# Nanobody substitutions against a Mesorhizobium DUF982 protein

A tryptophan in a loop is the most distinctive residue of the site examined here, on a DUF982 domain-containing protein from Mesorhizobium. The binder is a 122-residue nanobody. All structures, and all verdicts on whether a substitution helps or harms binding, come from computation rather than measurement.

Target sequence: MTLVRPADGVSPGATRDGGAAMDEAWFSRPVPVANGISGEINNVLNANQAIDLLTKHWRGAGSQKHKTALRACRQAMNGGIAADLARDALIDAAREAHMLVE

Starting nanobody: QVQLQESGGGLVQAGGSLRLSCAASGNISGLLLAGWYRQAPGKEREFVAGIRGDTSILYADSVKGRFTISRDNAKNTVYLQMNSLKPEDTAVYYCAVSSGKPLYGPGYYTYWGQGTQVTVSS

This is the structural model for those sequences.
């Protein structure tokens, strides 16, 4: 049985001397991203999903905004920055790539 | 294909309680992330609570201490117990489920329910 501690946003209180599996770095609001010609909309809920999108299916990979978003999302997963700062970087990259649903 | 059925919304007096349910059906294997979001009139949809598996839980600051998210994996159902309700909790509440990682291809899809109205009157 896993002990759960209250936590401010990062580790929702899985407790003990070790952390629970690192949280998903949940965004306060989803990021709506269109991928594919059909215009399917995927709501990105957290930095973990964002990393997967940024590494596997990104239009125009390698731009500065793309690199910044990937770095920010990885830092959010490690607790290095607030999840919503990574969200902002993802939005900027998605807008540049014409993947952001506004 | 995944279908989500939300239930448990309604009209309640301030200070009251409601329990929302979100039952998932279809090809739900690998959907480890579940959460509740809400949208009040004129506002953007916002995060309320999220759960990965049954141990990694996060709450928005505005609901912490009053709401409890839980999951029954045998029933493929996610719950939101809402206590000490306030008029500012009035919103359409949406269940979302998603994969944490793609298995064989793009697994970025988030599935949403149709929403259930929660109205808290003074």
């Amino acid at each position: 049985m896993t002990l759960v501690r209250p936590a401010d946003g990062v580790s929702p209180g899985a407790t003990r001397d070790g952390g629970a599996a690192m949280d998903e770095a949940w965004f306060s609001r989803p990021v709506p991203v269109a991928n594919g010609i059909s215009g399917e909309i995927n709501n990105v809920l957290n930095a973990n999903q964002a990393i997967d999108l940024l590494t596997k299916h990104w239009r125009g990979a390698g731009s500065q905004k793309h690199k910044t978003a990937l770095r920010a999302c990885r830092q959010a997963m490690n607790g290095g920055i607030a999840a919503d700062l990574a969200r902002d970087a993802l939005i900027d990259a998605a807008r540049e790539a014409h993947m952001l649903v506004e | 294909q995944v279908q989500l059925q939300e239930s448990g919304g309604g009209l309640v007096q301030a200070g009251g309680s409601l329990r929302l349910s979100c039952a998932a059906s279809g090809n739900i294997s690998g959907l480890l992330l579940a959460g509740w979001y809400r949208q009040a009139p004129g506002k953007e949809r916002e995060f309320v609570a999220g759960i990965r598996g049954d141990t990694s839980i996060l709450y928005a600051d505005s609901v912490k201490g009053r709401f409890t998210i839980s999951r029954d994996n045998a029933k493929n159902t996610v719950y939101l117990q809402m206590n000490s309700l306030k008029p500012e909790d009035t919103a359409v509440y949406y269940c979302a489920v998603s994969s944490g990682k793609p298995l064989y291809g793009p697994g970025y899809y988030t599935y949403w329910g149709q929403g259930t109205q929660v109205t808290v009157s003074s």

Numbering runs sequentially along each chain and follows no antibody scheme. Substitutions are always in the binder, and each mutant is compared with the parent, the best design up to that point. The first parent is the starting nanobody, which cannot be placed on the target with confidence.

## G100→W

The interface after G100→W is predicted to be about as stable as before. A large aromatic ring replaces a CDR3 glycine, but the binding mode remains unresolved, and the substitution is dropped.

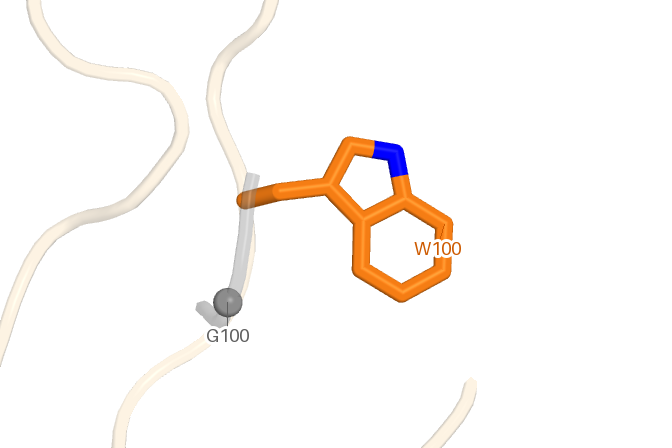
G100→W with the old binder laid onto the new pose and no target residue near enough to draw; close-ups show old side chains in gray, new ones in orange and target residues in blue. Only one of the repeated predictions is pictured each time, with dashes for its possible hydrogen bonds; a bond that most other predictions lack is treated as absent in the text.

## G100→V/T110→D

Our calculations indicate that G100→V/T110→D disfavors complex formation. CDR3 gains a branched side chain and a negative charge, yet there is still no reliable pose to show which is responsible. Neither is kept.

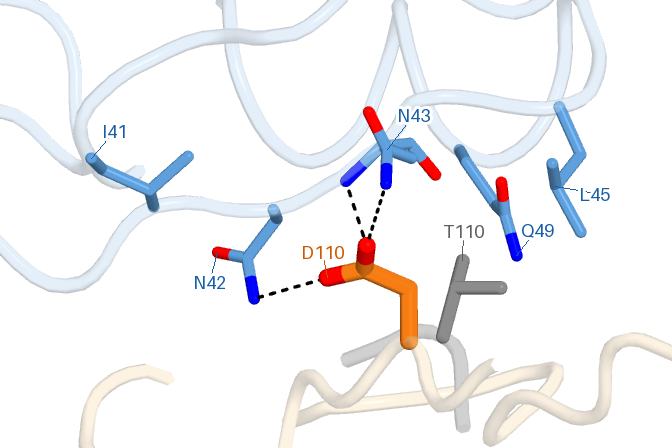
T110→D with target I41, N42, N43, L45 and Q49.

## Y108→K

Against the parent, Y108→K is predicted to be equivalent. The CDR3 tyrosine has no dependable placement, whereas the lysine rests against target E40. Lysine suits an acidic neighbor, but the contact brings no clear gain and the parent stays.

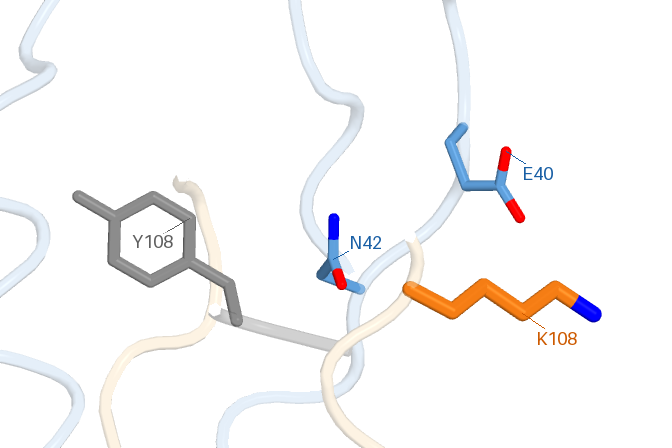
Y108→K near target E40 and N42, with the old binder laid onto the new pose.

## I51→F/S99→M

With I51→F/S99→M, the modelled interface is plausibly less stable. Larger hydrophobic side chains enter CDR2 and CDR3 without settling the pose, so no contact accounts for the decline. Both are discarded.

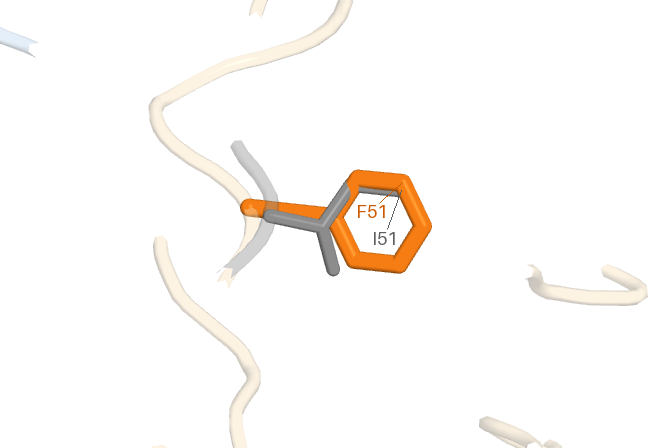
I51→F with the old binder laid onto the new pose and no target residue near enough to draw.

## L33→I/R52→I

The calculations suggest that L33→I/R52→I works against complex formation. One substitution reshapes a CDR1 side chain and the other removes a CDR2 charge. Docking is uncertain before and after, leaving the cause unknown and the parent unchanged.

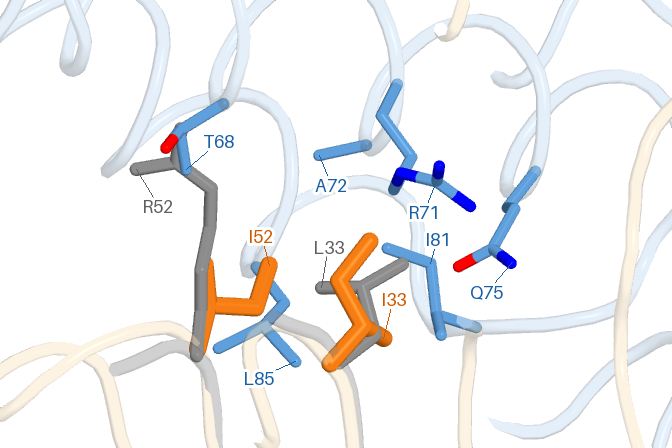
L33→I/R52→I with target T68, R71, A72, Q75, I81 and L85, the old binder laid onto the new pose.

## S56→N/S98→I

Relative to the parent, S56→N/S98→I is predicted to be far better, and it becomes the new parent. A defined pose now appears. In CDR3, I98 lies against target L45 and Q49, while N56 in CDR2 only grazes target A20 and E24.

Isoleucine offers a nonpolar surface that serine lacks, a natural match for leucine and the hydrocarbon part of glutamine. This makes I98 the likelier contributor, although this mutant alone cannot separate the two.

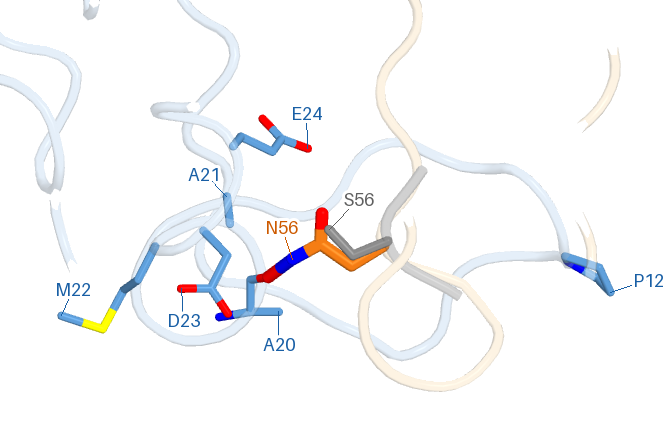
S56→N with target P12, A20, A21, M22, D23 and E24.

## Y109→A

After Y109→A, the computed interface is plausibly as stable as before. The CDR3 tyrosine contacts target E40 and N42 and hydrogen-bonds to E40 and the I41 backbone; alanine merely brushes target N42 and Q49.

The pose shifts, and binder R52 loses its salt bridge to target D23. Framework Y37 gains hydrogen bonds to the backbone of target F27 and L45, which may offset the losses. The parent keeps Y109.

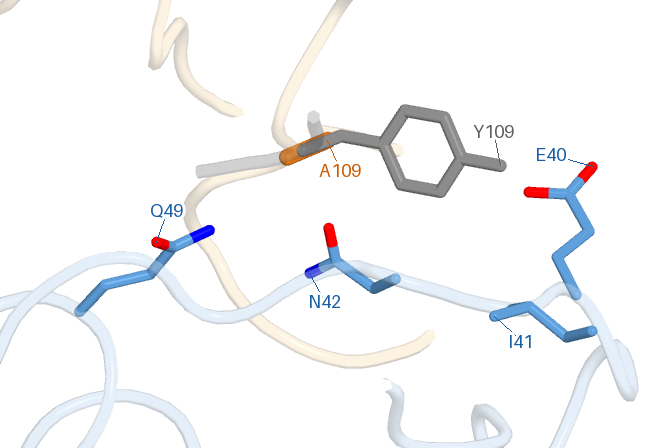
Y109→A with target E40, I41, N42 and Q49.

## Y108→H

Our calculations indicate that Y108→H strongly favors complex formation, and it is carried forward. The tyrosine sits against target Q49 and D52, its backbone hydrogen-bonding to both and to N42. Histidine retains the backbone bonds to N42 and Q49 and side-chain contact with D52.

The gains appear elsewhere as the pose shifts. Binder I98 reaches target W26, and binder Y104 meets target N42 and hydrogen-bonds to the E40 backbone. The smaller, polar ring may let CDR3 seat better beside the aspartate.

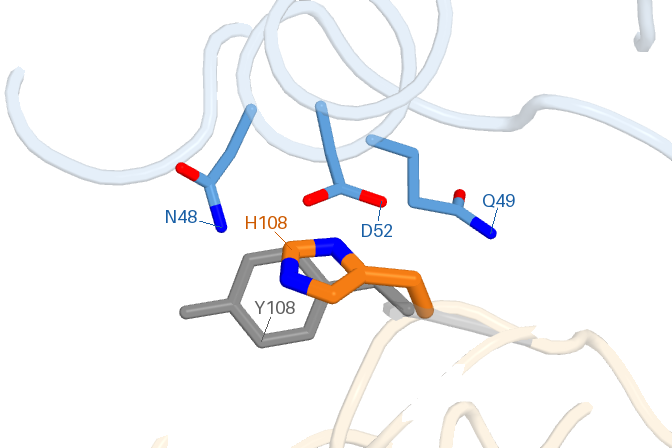
Y108→H with target N48, Q49 and D52.

## A34→S/L58→I

Compared with the parent, A34→S/L58→I is predicted to be worse and is not kept. Local contacts change little: CDR1 position 34 still skims target W26, and CDR2 position 58 still leans on it.

The pose moves, however. The backbones of binder G107 and H108 gain hydrogen bonds to target D52, while binder Y104 loses its N42 contact and its bond to the E40 backbone. Neither substitution can be singled out.

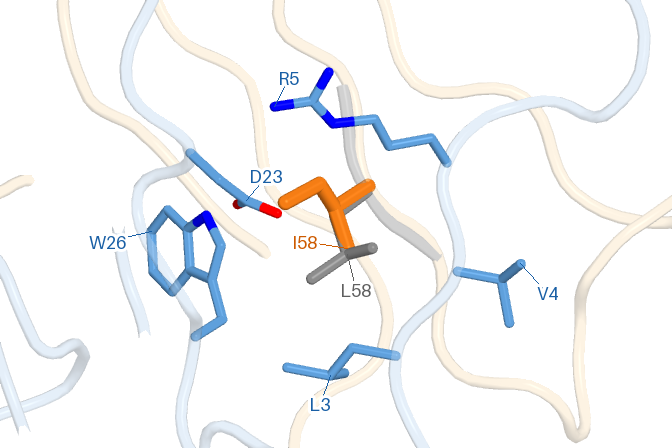
L58→I with target L3, V4, R5, D23 and W26, the old binder laid onto the new pose.

## I57→Y/Y104→G

The interface after I57→Y/Y104→G is expected to be less stable. In CDR2, I57 has no lasting target contact, and tyrosine only grazes target G19. In CDR3, glycine gives up Y104's contacts with target N35, E40 and N42, including the hydrogen bond to the E40 backbone.

Binder L33 also leaves target W26, and new hydrogen bonds from binder Y37 and H108 do not compensate. Removing the ring is a plausible cause, but it is not tested alone. The parent stays.

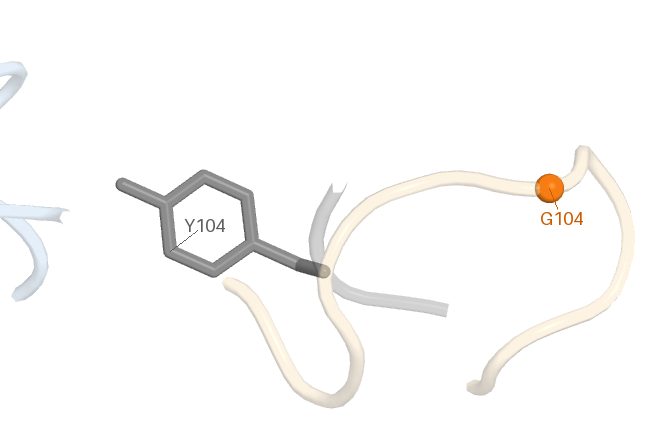
Y104→G with the old binder laid onto the new pose and no target residue near enough to draw.

## I98→A

By our calculations, I98→A strongly disfavors complex formation and is rejected. Isoleucine spans target W26, L45 and Q49; with alanine, the binder can no longer be placed reliably. A methyl group is probably too short to fill this largely nonpolar space.

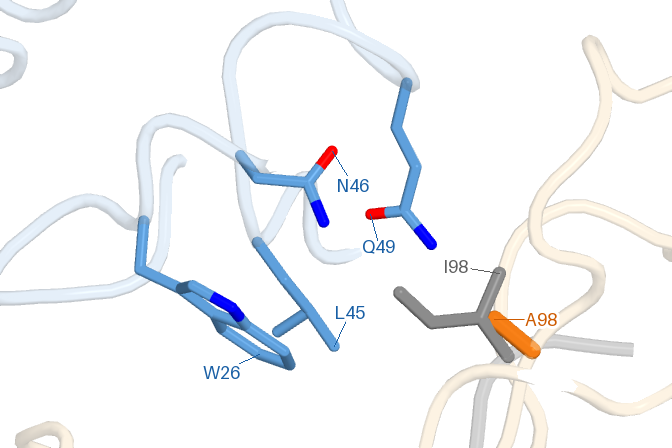
I98→A with target W26, L45, N46 and Q49.

## L33→A

Set against the parent, L33→A is predicted to be better and is adopted. The CDR1 leucine contacts target E24 and W26, whereas alanine touches only W26.

Elsewhere, binder P106 meets target H57, and the H108 backbone regains its hydrogen bond to target D52. Binder K101 loses a salt bridge to target E40, and Y104 loses its N42 contact and its bond to the E40 backbone. The contacts do not clearly explain the gain, though less nonpolar bulk beside the glutamate may help.

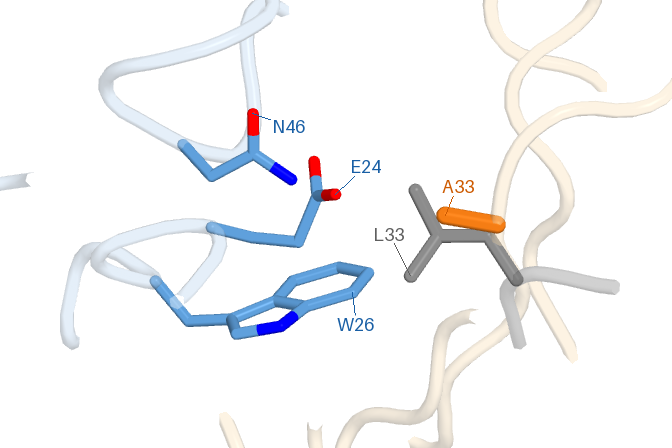
L33→A with target E24, W26 and N46.

## Y109→V

With Y109→V, the modelled interface is plausibly less stable, so tyrosine stays. Its ring rests on target N42, while valine makes only glancing contact with N42 and Q49. Binder Y37 gains a hydrogen bond to the backbone of target F27.

Alanine is tolerated here in an earlier parent, so losing the ring is an incomplete explanation. Valine's branching or the changed surroundings may matter.

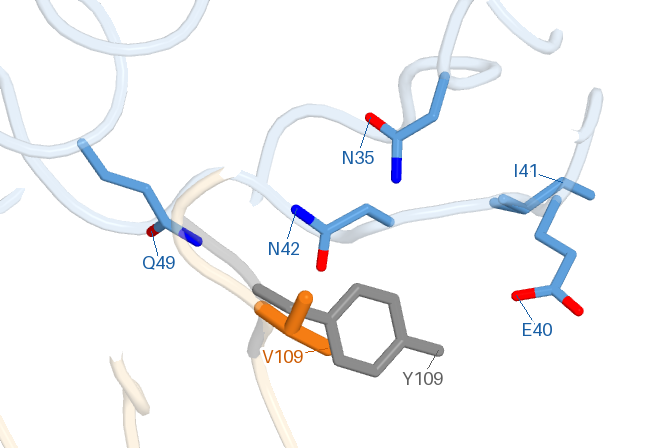
Y109→V with target N35, E40, I41, N42 and Q49.

## I98→S

The calculations indicate that I98→S weighs heavily against complex formation, and it is discarded. Restoring the original serine removes the side chain lying against target W26, L45 and Q49, and the pose becomes uncertain even with binder N56 present. Together with the alanine result, this suggests that position 98 needs hydrophobic bulk.

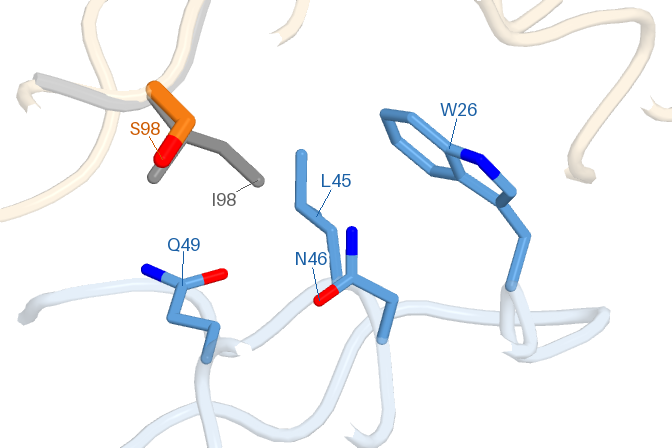
I98→S with target W26, L45, N46 and Q49, the mutant laid onto the parent's pose.

## Y104→F

Relative to the parent, Y104→F is predicted to be equivalent. Both rings lie against target E40, so the hydroxyl appears dispensable in this pose. With nothing gained, tyrosine is retained.

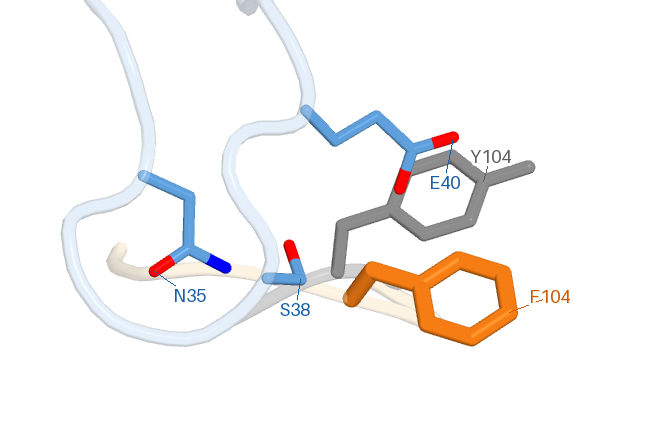
Y104→F with target N35, S38 and E40.

## H108→Y

The interface after H108→Y is computed to be less stable, and histidine stays. Both residues make backbone hydrogen bonds to target N42, Q49 and D52 and touch D52. Tyrosine adds contact with Q49, but the pose shifts. This agrees with the earlier exchange in the opposite direction and suggests that fit matters more here than added contact.

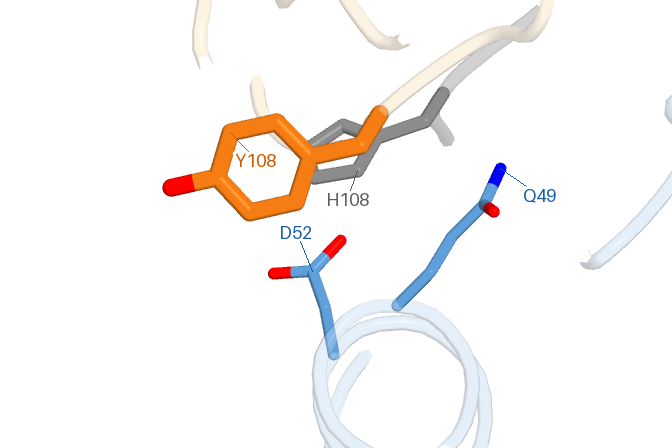
H108→Y with target Q49 and D52.

## L58→D/G107→A

Our calculations indicate that L58→D/G107→A disfavors complex formation, and neither is kept. Aspartate still touches target W26, as leucine does, but brings a negative charge close to target D23. In CDR3, alanine contacts target L53 in place of glycine's backbone hydrogen bond to target H57.

Binder I98 also loses W26. Charge repulsion and a disturbed loop are both plausible causes.

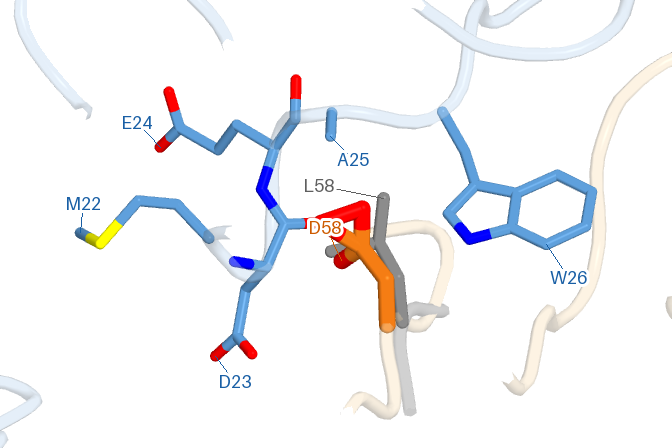
L58→D with target M22, D23, E24, A25 and W26.

## G35→W/N56→K

Against the parent, G35→W/N56→K is predicted to be far worse and is rejected. In the parent, G35 of CDR1 just reaches target W26, while N56 touches target D23 and hydrogen-bonds to the M22 backbone. The mutant has no dependable pose. Tryptophan may crowd W26, or lysine may fail to replace the amide's hydrogen bond.

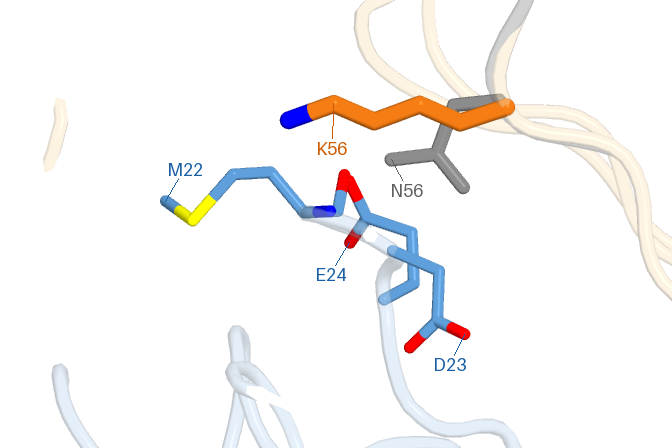
N56→K with target M22, D23 and E24, the mutant laid onto the parent's pose.

## R52→W

After R52→W, the interface is predicted to be much less stable, so arginine stays. It lies along target E24 and forms a salt bridge with it, whereas the tryptophan mutant cannot be docked with confidence. A rigid, neutral ring probably suits this acidic loop poorly. The earlier mutant containing R52→I is consistent with that reading but does not isolate it.

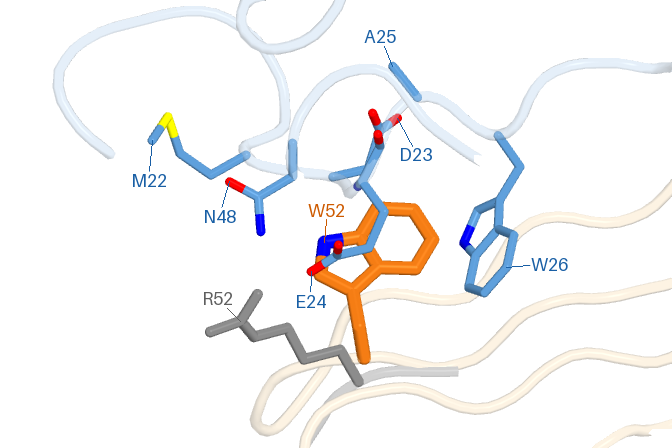
R52→W with target M22, D23, E24, A25, W26 and N48, the mutant laid onto the parent's pose.

## The resulting design

The best design carries L33→A/S56→N/S98→I/Y108→H. It is predicted to bind far better than the starting nanobody, with a confidently modelled interface.

Final sequence: QVQLQESGGGLVQAGGSLRLSCAASGNISGLLAAGWYRQAPGKEREFVAGIRGDTNILYADSVKGRFTISRDNAKNTVYLQMNSLKPEDTAVYYCAVISGKPLYGPGHYTYWGQGTQVTVSS

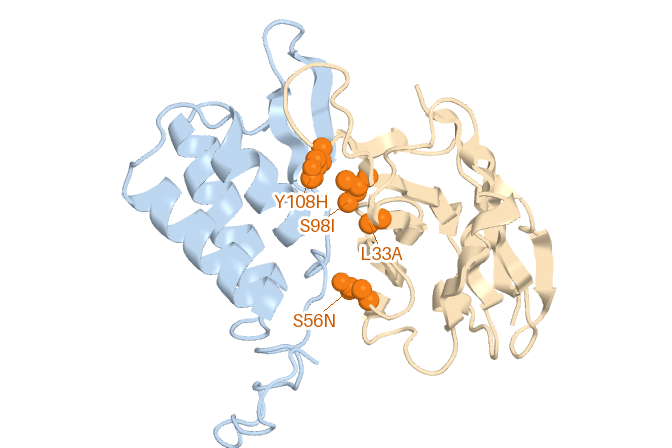
The whole final complex, with the target pale blue, the binder pale orange and side chains that differ from the start as orange spheres.

## What the target wants from a binder

The predictions favor nonpolar and aromatic side chains around target W26 and L45. Binder I98 has the firmest support, reaching both residues and Q49. Binder A33, L58, Y37 and F47 also surround W26, with alanine preferred to leucine at 33. The framework, untested by substitution, adds W112 against target P30, N43 and L45, an E44 salt bridge to target R29, and a backbone hydrogen bond between F47 and target S28.

At the target's acidic loop, the models favor a positive side chain at binder position 52 to pair with E24. Binder N56 bonds to the neighboring M22 backbone, though its own contribution is never isolated.

Along target N42, N43, Q49, D52 and H57, binder G107, H108 and T110 supply hydrogen bonds, largely through their backbones. Histidine is preferred to tyrosine at 108, either tyrosine or phenylalanine serves at 104, and tyrosine is preferred to valine at 109.

The predictions argue most clearly against a small side chain at 98 and tryptophan at 52. On weaker evidence from paired substitutions, they also discourage bulk at 35, a negative charge at 58 near target D23, and removal of the ring at 104.